# Reshaping a minibinder against a methyltransferase, swap by swap

The starting design is a 66-residue minibinder with three helices, modelled against a methyltransferase type 11 domain-containing protein from Capnocytophaga.

Target sequence: MNPPVTDMQLLGQLLRCPSGIYAKEVGEYAFFSNRTMIFNTIDCLSLLPNSNVLEIGFGNASHLPYLFEKEPTIHYTGVETSAEMITEAAVSNPELVAQQSVSFLQVQPDERLEFNILFDVCFSVNTLYFLKSPTRYYRNIYQLLKPMGKVVITFIDKSVGEKAPFAQVGFKFYTVLEMRKILSRIGFKNIKEYTFEETLVSKSGKKIRRPYCIMMGEK

Starting design: MSKRIQKIIDAFAVQTKEDFGVDEDDMKKIVKEFKKLMKDNGLGDDASDDEVVLLLLKALLNYLRS

Co-folded model of the target and the binder:
Amino acid sequence: MNPPVTDMQLLGQLLRCPSGIYAKEVGEYAFFSNRTMIFNTIDCLSLLPNSNVLEIGFGNASHLPYLFEKEPTIHYTGVETSAEMITEAAVSNPELVAQQSVSFLQVQPDERLEFNILFDVCFSVNTLYFLKSPTRYYRNIYQLLKPMGKVVITFIDKSVGEKAPFAQVGFKFYTVLEMRKILSRIGFKNIKEYTFEETLVSKSGKKIRRPYCIMMGEK
Amino acid sequence: MSKRIQKIIDAFAVQTKEDFGVDEDDMKKIVKEFKKLMKDNGLGDDASDDEVVLLLLKALLNYLRS
Repeated sequence: MNPPVTDMQLLGQLLRCPSGIYAKEVGEYAFFSNRTMIFNTIDCLSLLPNSNVLEIGFGNASHLPYLFEKEPTIHYTGVETSAEMITEAAVSNPELVAQQSVSFLQVQPDERLEFNILFDVCFSVNTLYFLKSPTRYYRNIYQLLKPMGKVVITFIDKSVGEKAPFAQVGFKFYTVLEMRKILSRIGFKNIKEYTFEETLVSKSGKKIRRPYCIMMGEK
Repeated sequence: MSKRIQKIIDAFAVQTKEDFGVDEDDMKKIVKEFKKLMKDNGLGDDASDDEVVLLLLKALLNYLRS
């Protein structure tokens, strides 16, 4: 049975715009859905001691214990548009907040970011599709990186993303080639992309395969 | 179960299949828990869309953690 397209769009909007009484559950849904992509992205960061790390679109930040397991001495700054997700991120990470190892900042969509420090690494997972201008946004990120700093962007290629039931007005997917060109035009060097296939196994043993890309660039 | 609520359940099933590999057998168990949560919260066919989605999310998360 095929569900109506309108009902699918409504559900997709509710799950992506966590407001009101179910922000906790939406944050947990998103984390369970994205966990493998997030952990594989973190594995690619190659963090050094005392690194300054910026994350764009951290959701409920349930991945932070894994991130800090890789390098406990990092200084983490995360930006997110949802005040409700920032609350959930703090509730999910009470020890990291108490240690002052993390800063969670609310920003407007597509806001030009300003900080008093530069970052060794900036990363994002599944945030690309919400940006009005990735070129303008990542040019700003480029300026916020130290020399030799890295950007790491995890996203679903356009050929996969446009087939999703929730292809909506305002979402824009990019091919790996388009994103490589964008980063190159901004000035990133040593651009590398890795293609992964996420395998989800249901409790009944059924396998679902989801390809995605982790793209890396250096300042 | 109202036709409106069933449409939301059907959409939820499609999304969770894509996001978690939830199949028909999984969804039957999730819906069973959802119905229990509806009853426990005193909610029936007049429940708002937000209430339905909230309890479907809770049922799914309970299922994934079990």

The binder's first and third helices lie against a helical target surface that includes Leu11, Tyr29 and Phe32. Its first loop and its tail reach the target's Ser202, Lys203 and Ser204. All structures and outcomes here are computational predictions of the interface, not measurements.

## R65W

Q: Binder Arg65 forms a salt bridge with target Glu28 and leans on Phe32. How does R65W affect binding?

A: Unfavourably: predicted binding suffers. Tryptophan keeps the Phe32 contact but loses the salt bridge, which probably explains the drop. The starting design remains the running best.

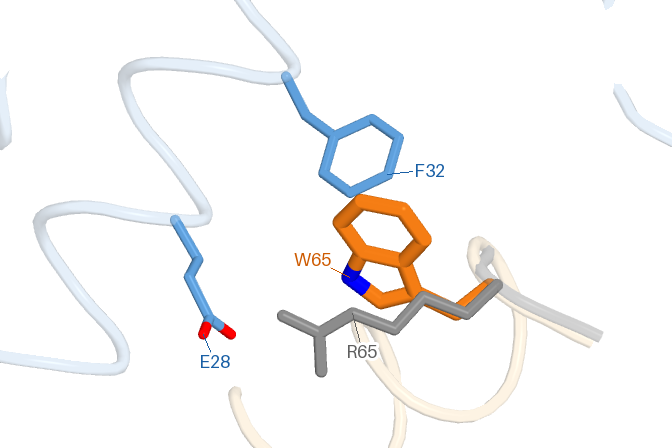
R65W beside target Glu28 and Phe32, with the old side chain gray, the new one orange and target residues blue. Dashes in these pictures mark polar contacts in a single prediction; the text goes by what most predictions agree on, which may be fewer bonds.

## G21A and D50E

Q: Binder Gly21, in the first loop, makes a backbone hydrogen bond to target Ser202, while binder Asp50 touches target Tyr22. Does G21A with D50E help or hurt?

A: It helps predicted binding, and both swaps carry forward. Ala21 nestles against target Leu200, Ser202 and Ile208, and Glu50 spans target Leu14 and Tyr22. Both add nonpolar contact, so either could be responsible.

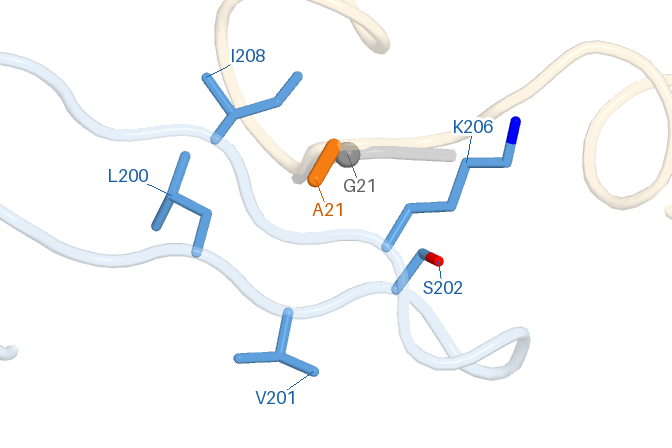
G21A near target Leu200, Ser202 and Ile208.

## D26E

Q: Binder Asp26, in the second helix, only grazes target Ser202, Lys203 and Ser204. Is D26E enhancing, neutral or detrimental?

A: Enhancing for computed affinity, so it joins the running best. Glu26 hydrogen-bonds to both serines and to the backbone of Lys203 and Ser204. The extra methylene apparently brings the carboxylate within reach.

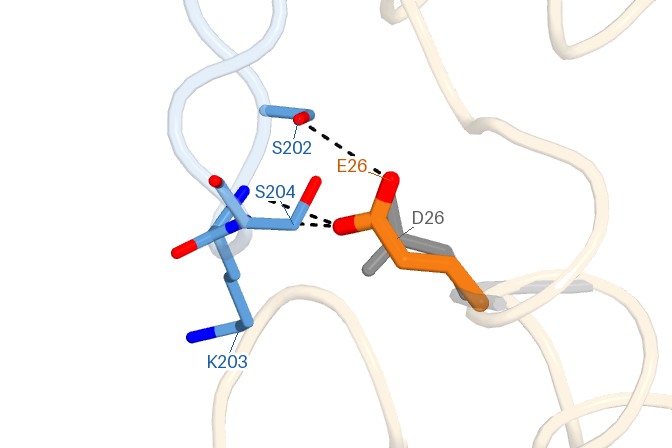
D26E beside target Ser202, Lys203 and Ser204.

## E26V

Q: Binder Glu26 now holds that target segment through hydrogen bonds. Does E26V cost anything?

A: Yes, much predicted binding is lost, and Glu26 stays. Valine makes no lasting target contact, presumably because it is short and its side chain cannot hydrogen-bond.

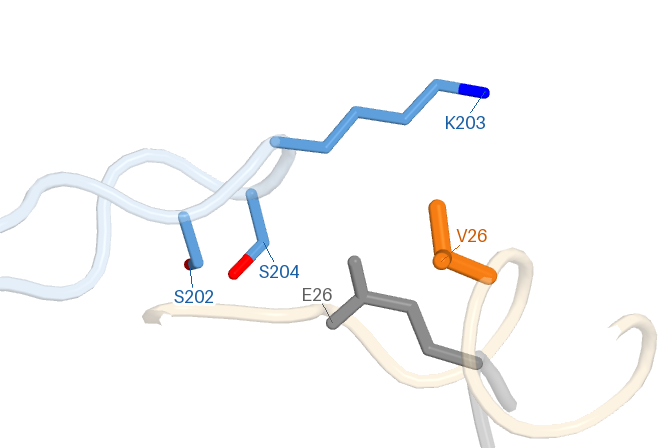
E26V beside target Ser202, Lys203 and Ser204.

## E50P

Q: Binder Glu50, in the third helix, currently rests against target Leu14, Ile21 and Tyr22. Would E50P hurt the binder's grip?

A: No, binding is predicted to hold about steady, and Glu50 is retained. Proline keeps Ile21 and Tyr22, while binder Leu54 also reaches target Ile21, perhaps offsetting the lost Leu14 contact.

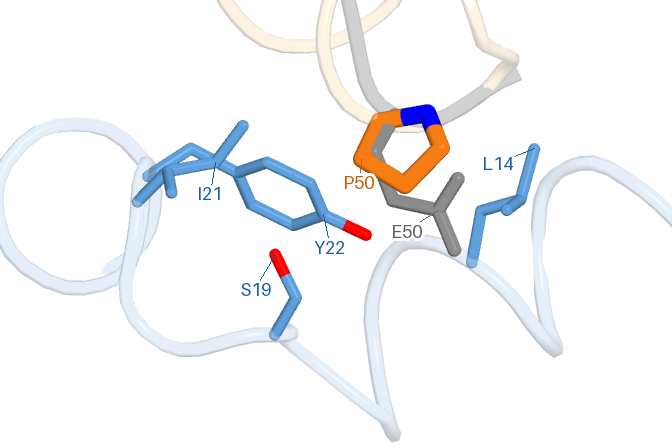
E50P near target Leu14, Ile21 and Tyr22.

## V14I and V53F

Q: Binder Val14 touches target Met8 and Pro165, and binder Val53 touches target Leu14 and Tyr22. Is the effect of V14I with V53F positive, negative or null?

A: Negative for predicted affinity, so both valines stay. Ile14 merely brushes Pro165, and Phe53 meets target Leu10 in place of valine's partners. Either larger side chain may fit poorly.

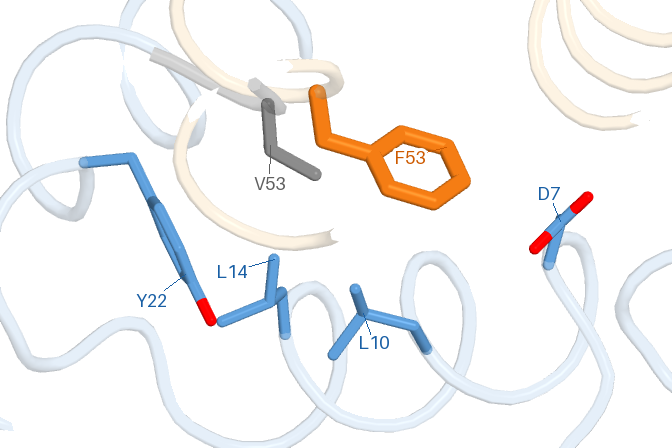
V53F near target Leu10, Leu14 and Tyr22.

## E26M

Q: Binder Glu26 hydrogen-bonds along target Ser202 to Ser204. What does E26M do to binding?

A: Predicted binding suffers badly, and the swap is dropped. No reliable bound arrangement emerges. Methionine has length but no carboxylate, suggesting that reach alone is insufficient.

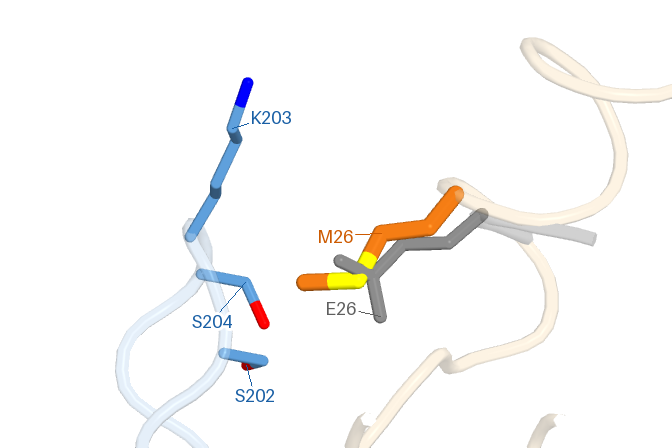
E26M beside target Ser202, Lys203 and Ser204.

## D23W

Q: Asp23, in the binder's first loop, hydrogen-bonds to target Ser204. Does D23W help or hurt?

A: It hurts modelled binding, so Asp23 remains. Tryptophan lies against target Lys206, apparently a poor trade for the hydrogen bond.

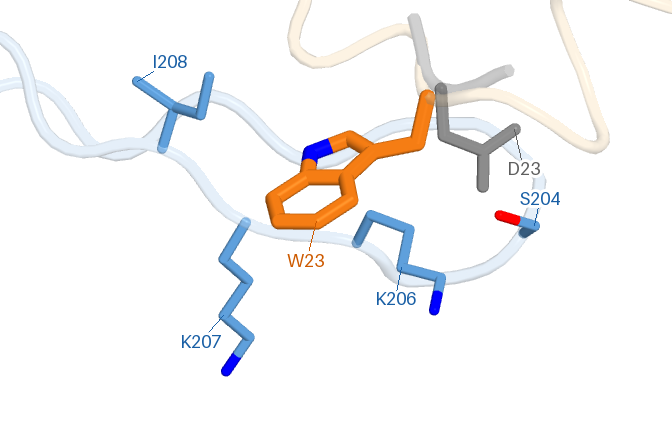
D23W near target Ser204 and Lys206.

## A11L and D19K

Q: Binder Ala11 touches target Asp7 and Leu11. Binder Asp19 hydrogen-bonds to target Tyr29, touches Ser33 and forms a salt bridge with Arg210. Is A11L with D19K enhancing, neutral or detrimental?

A: Strongly detrimental in the prediction, and neither swap is kept. The binder shifts: its new leucine meets target Leu11, Leu15 and Phe171, and its Lys19 makes a backbone hydrogen bond to target Asn34. Repulsion from Arg210, the leucine's bulk or both could be the cause.

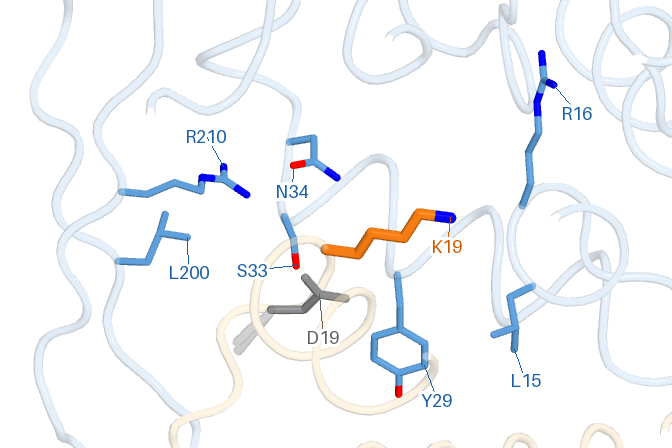
D19K near target Tyr29, Asn34 and Arg210.

## D19N and S66R

Q: Binder Asp19 engages target Tyr29, Ser33 and Arg210, while the backbone of binder Ser66 hydrogen-bonds to target Lys203. Does D19N with S66R cost anything?

A: Yes, computed binding falls sharply, and the running best stands. The binder shifts again. Its Arg66 preserves the backbone bond, but its Asn19 turns to target Asn34. Losing the negative charge is a plausible cause, though this variant cannot isolate it.

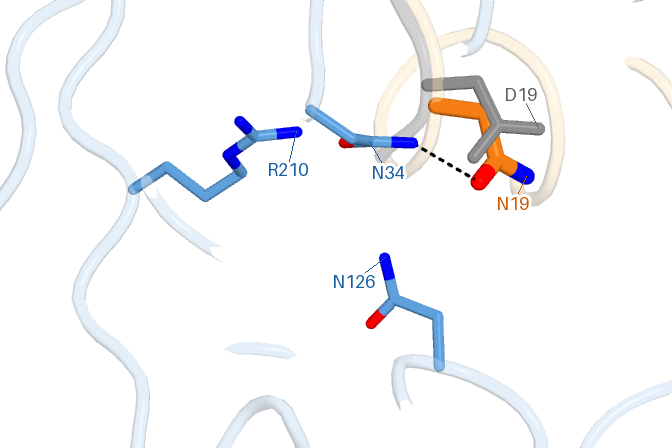
D19N near target Asn34 and Arg210, with the old binder laid onto the new pose.

## L54M

Q: Binder Leu54 sits against target Tyr22 and Glu25. Would L54M hurt the grip?

A: Yes, it is expected to weaken binding, so leucine stays. Methionine retains only Tyr22, which binder Leu57 stops touching. Branched leucine may fill this spot better, outweighing a new salt bridge from binder Lys58 to target Glu25.

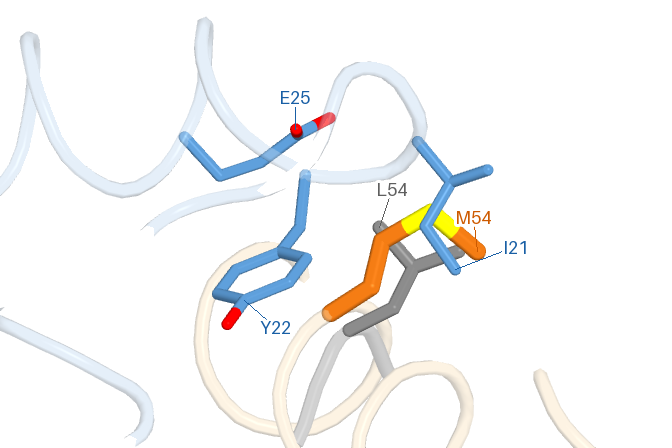
L54M near target Ile21, Tyr22 and Glu25.

## A21S

Q: Binder Ala21 tucks against target Leu200 and Ile208. Is the effect of A21S positive, negative or null?

A: Strongly negative for predicted affinity, and alanine is kept. The variant cannot be placed on the target with confidence. A hydroxyl may be costly to bury beside these greasy side chains.

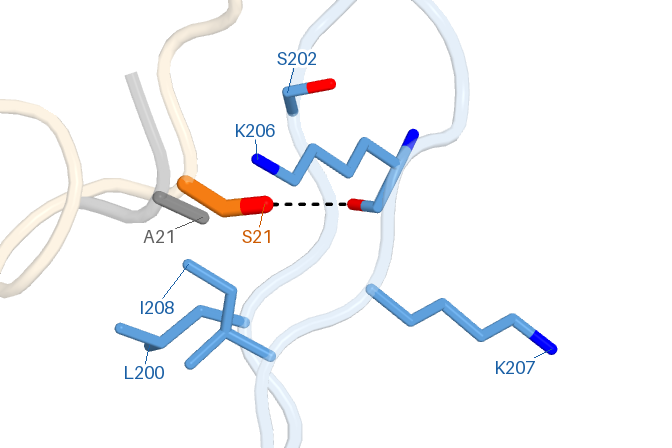
A21S near target Leu200, Ser202 and Ile208.

## K17V

Q: Binder Lys17, in the first helix, skims target Ile208. How does K17V affect binding?

A: Unfavourably: modelled binding declines, so lysine remains. Valine makes only glancing contact with target Lys206 and Ile208, while bonds from the binder's tail to target Lys203 rearrange. These contacts do not clearly explain the loss.

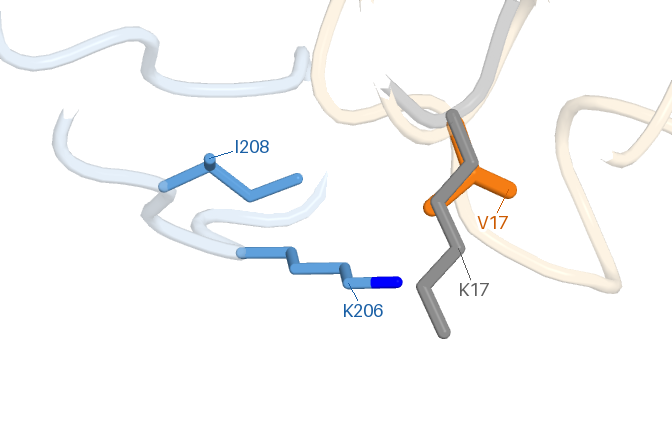
K17V near target Lys206 and Ile208.

## L64W

Q: Binder Leu64, late in the third helix, hydrogen-bonds through its backbone to target Lys203. Does L64W help or hurt?

A: It hurts predicted binding greatly and is discarded. The modelled complex is too uncertain to interpret, though tryptophan may simply be too bulky here.

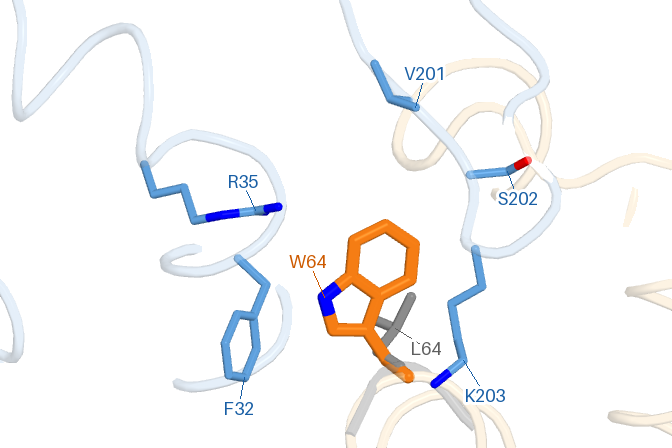
L64W near target Phe32, Arg35 and Lys203.

## E50D

Q: Binder Glu50 spans target Leu14, Ile21 and Tyr22. Is E50D, a return to the starting residue, enhancing, neutral or detrimental?

A: Detrimental to computed affinity, so glutamate stays. Aspartate hydrogen-bonds to Tyr22 but loses Leu14 and Ile21. Since proline is tolerated, nonpolar contact beyond Tyr22 seems to matter more than charge.

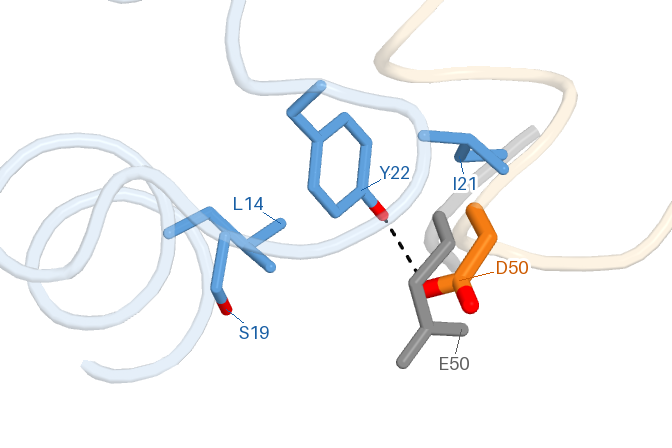
E50D near target Leu14, Ile21 and Tyr22.

## K7R

Q: Binder Lys7, in the first helix, rests against target Asp7. Does K7R cost anything?

A: No, it gains predicted binding and enters the running best. Arginine keeps the contact and adds a salt bridge, probably because its longer, forked side chain meets the carboxylate more easily.

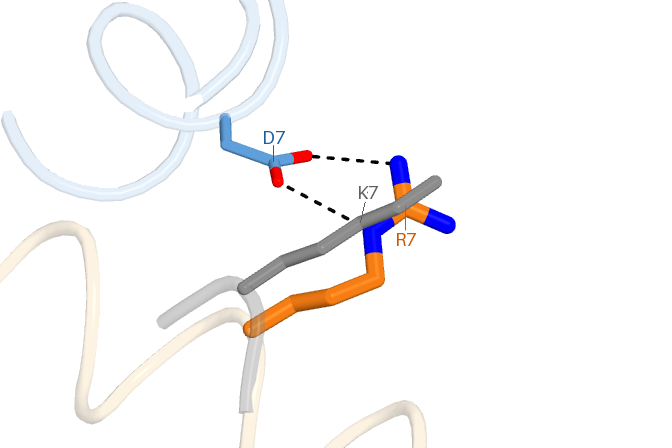
K7R beside target Asp7.

## D49N and V53L

Q: Binder Asp49 touches target Leu14, and binder Val53 touches target Leu14 and Tyr22. Would D49N with V53L hurt the grip?

A: No, the predicted grip improves, and both swaps are kept. Asn49 only brushes target Leu10 and Leu14, while Leu53 contacts target Leu11, Leu14, Leu15 and Tyr22. Fuller coverage of this hydrophobic patch may help, as may removing a negative charge, but the two effects cannot be separated.

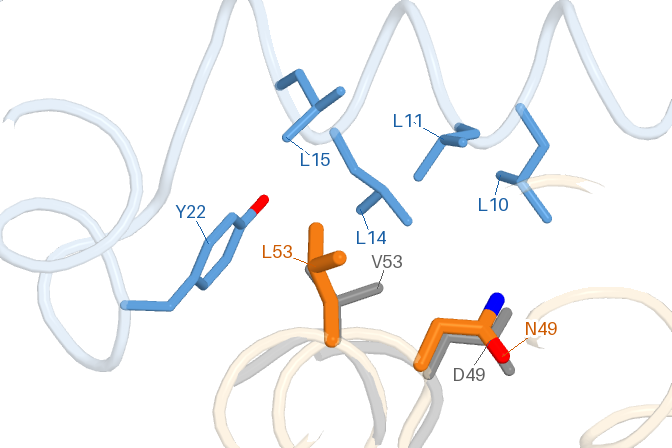
V53L and D49N near target Leu10, Leu11, Leu14, Leu15 and Tyr22.

## The final design

The overall best carries K7R, G21A, D26E, D49N, D50E and V53L. It is predicted to bind far better than the start, with a confidently modelled interface.

Final sequence: MSKRIQRIIDAFAVQTKEDFAVDEDEMKKIVKEFKKLMKDNGLGDDASNEEVLLLLLKALLNYLRS

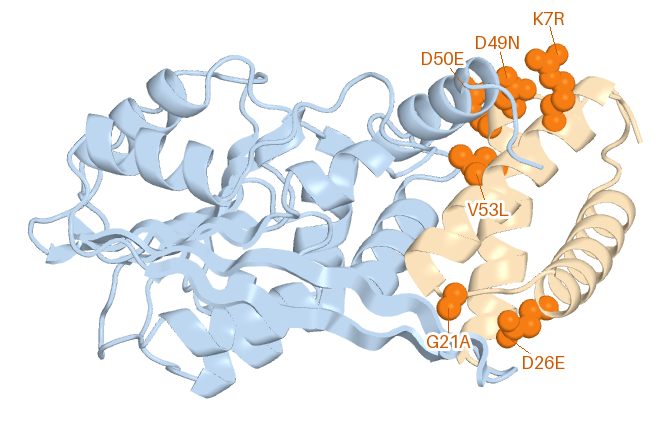
The whole final complex, with the target pale blue, the binder pale orange and side chains that differ from the start as orange spheres.

## What this target wants from a binder

The predictions favor well-placed polar groups. Binder Glu26 offers both reach and a carboxylate for target Ser202 to Ser204, and binder Asp23 also bonds to Ser204. Binder Arg7 and Arg65 pair with target Asp7 and Glu28, respectively. Binder Asp19 looks worth keeping opposite target Arg210, although it is only ever changed alongside another residue.

They also favor nonpolar contact of modest size: binder Ala21 against target Leu200 and Ile208, and binder Leu53 (tested together with Asn49) and Leu54 around target Tyr22. At binder position 50, glutamate or proline covers that region better than aspartate. Binder Phe20, Leu57, Leu60 and Leu61 cover the surface around target Tyr29 and Phe32, but remain untested.

In the binder, the predictions argue against a nonpolar residue at 26, serine at 21, valine at 17, methionine at 54 and tryptophan at 23, 64 or 65. Where a side chain already makes a hydrogen bond or salt bridge, they favor keeping it over adding greasy bulk.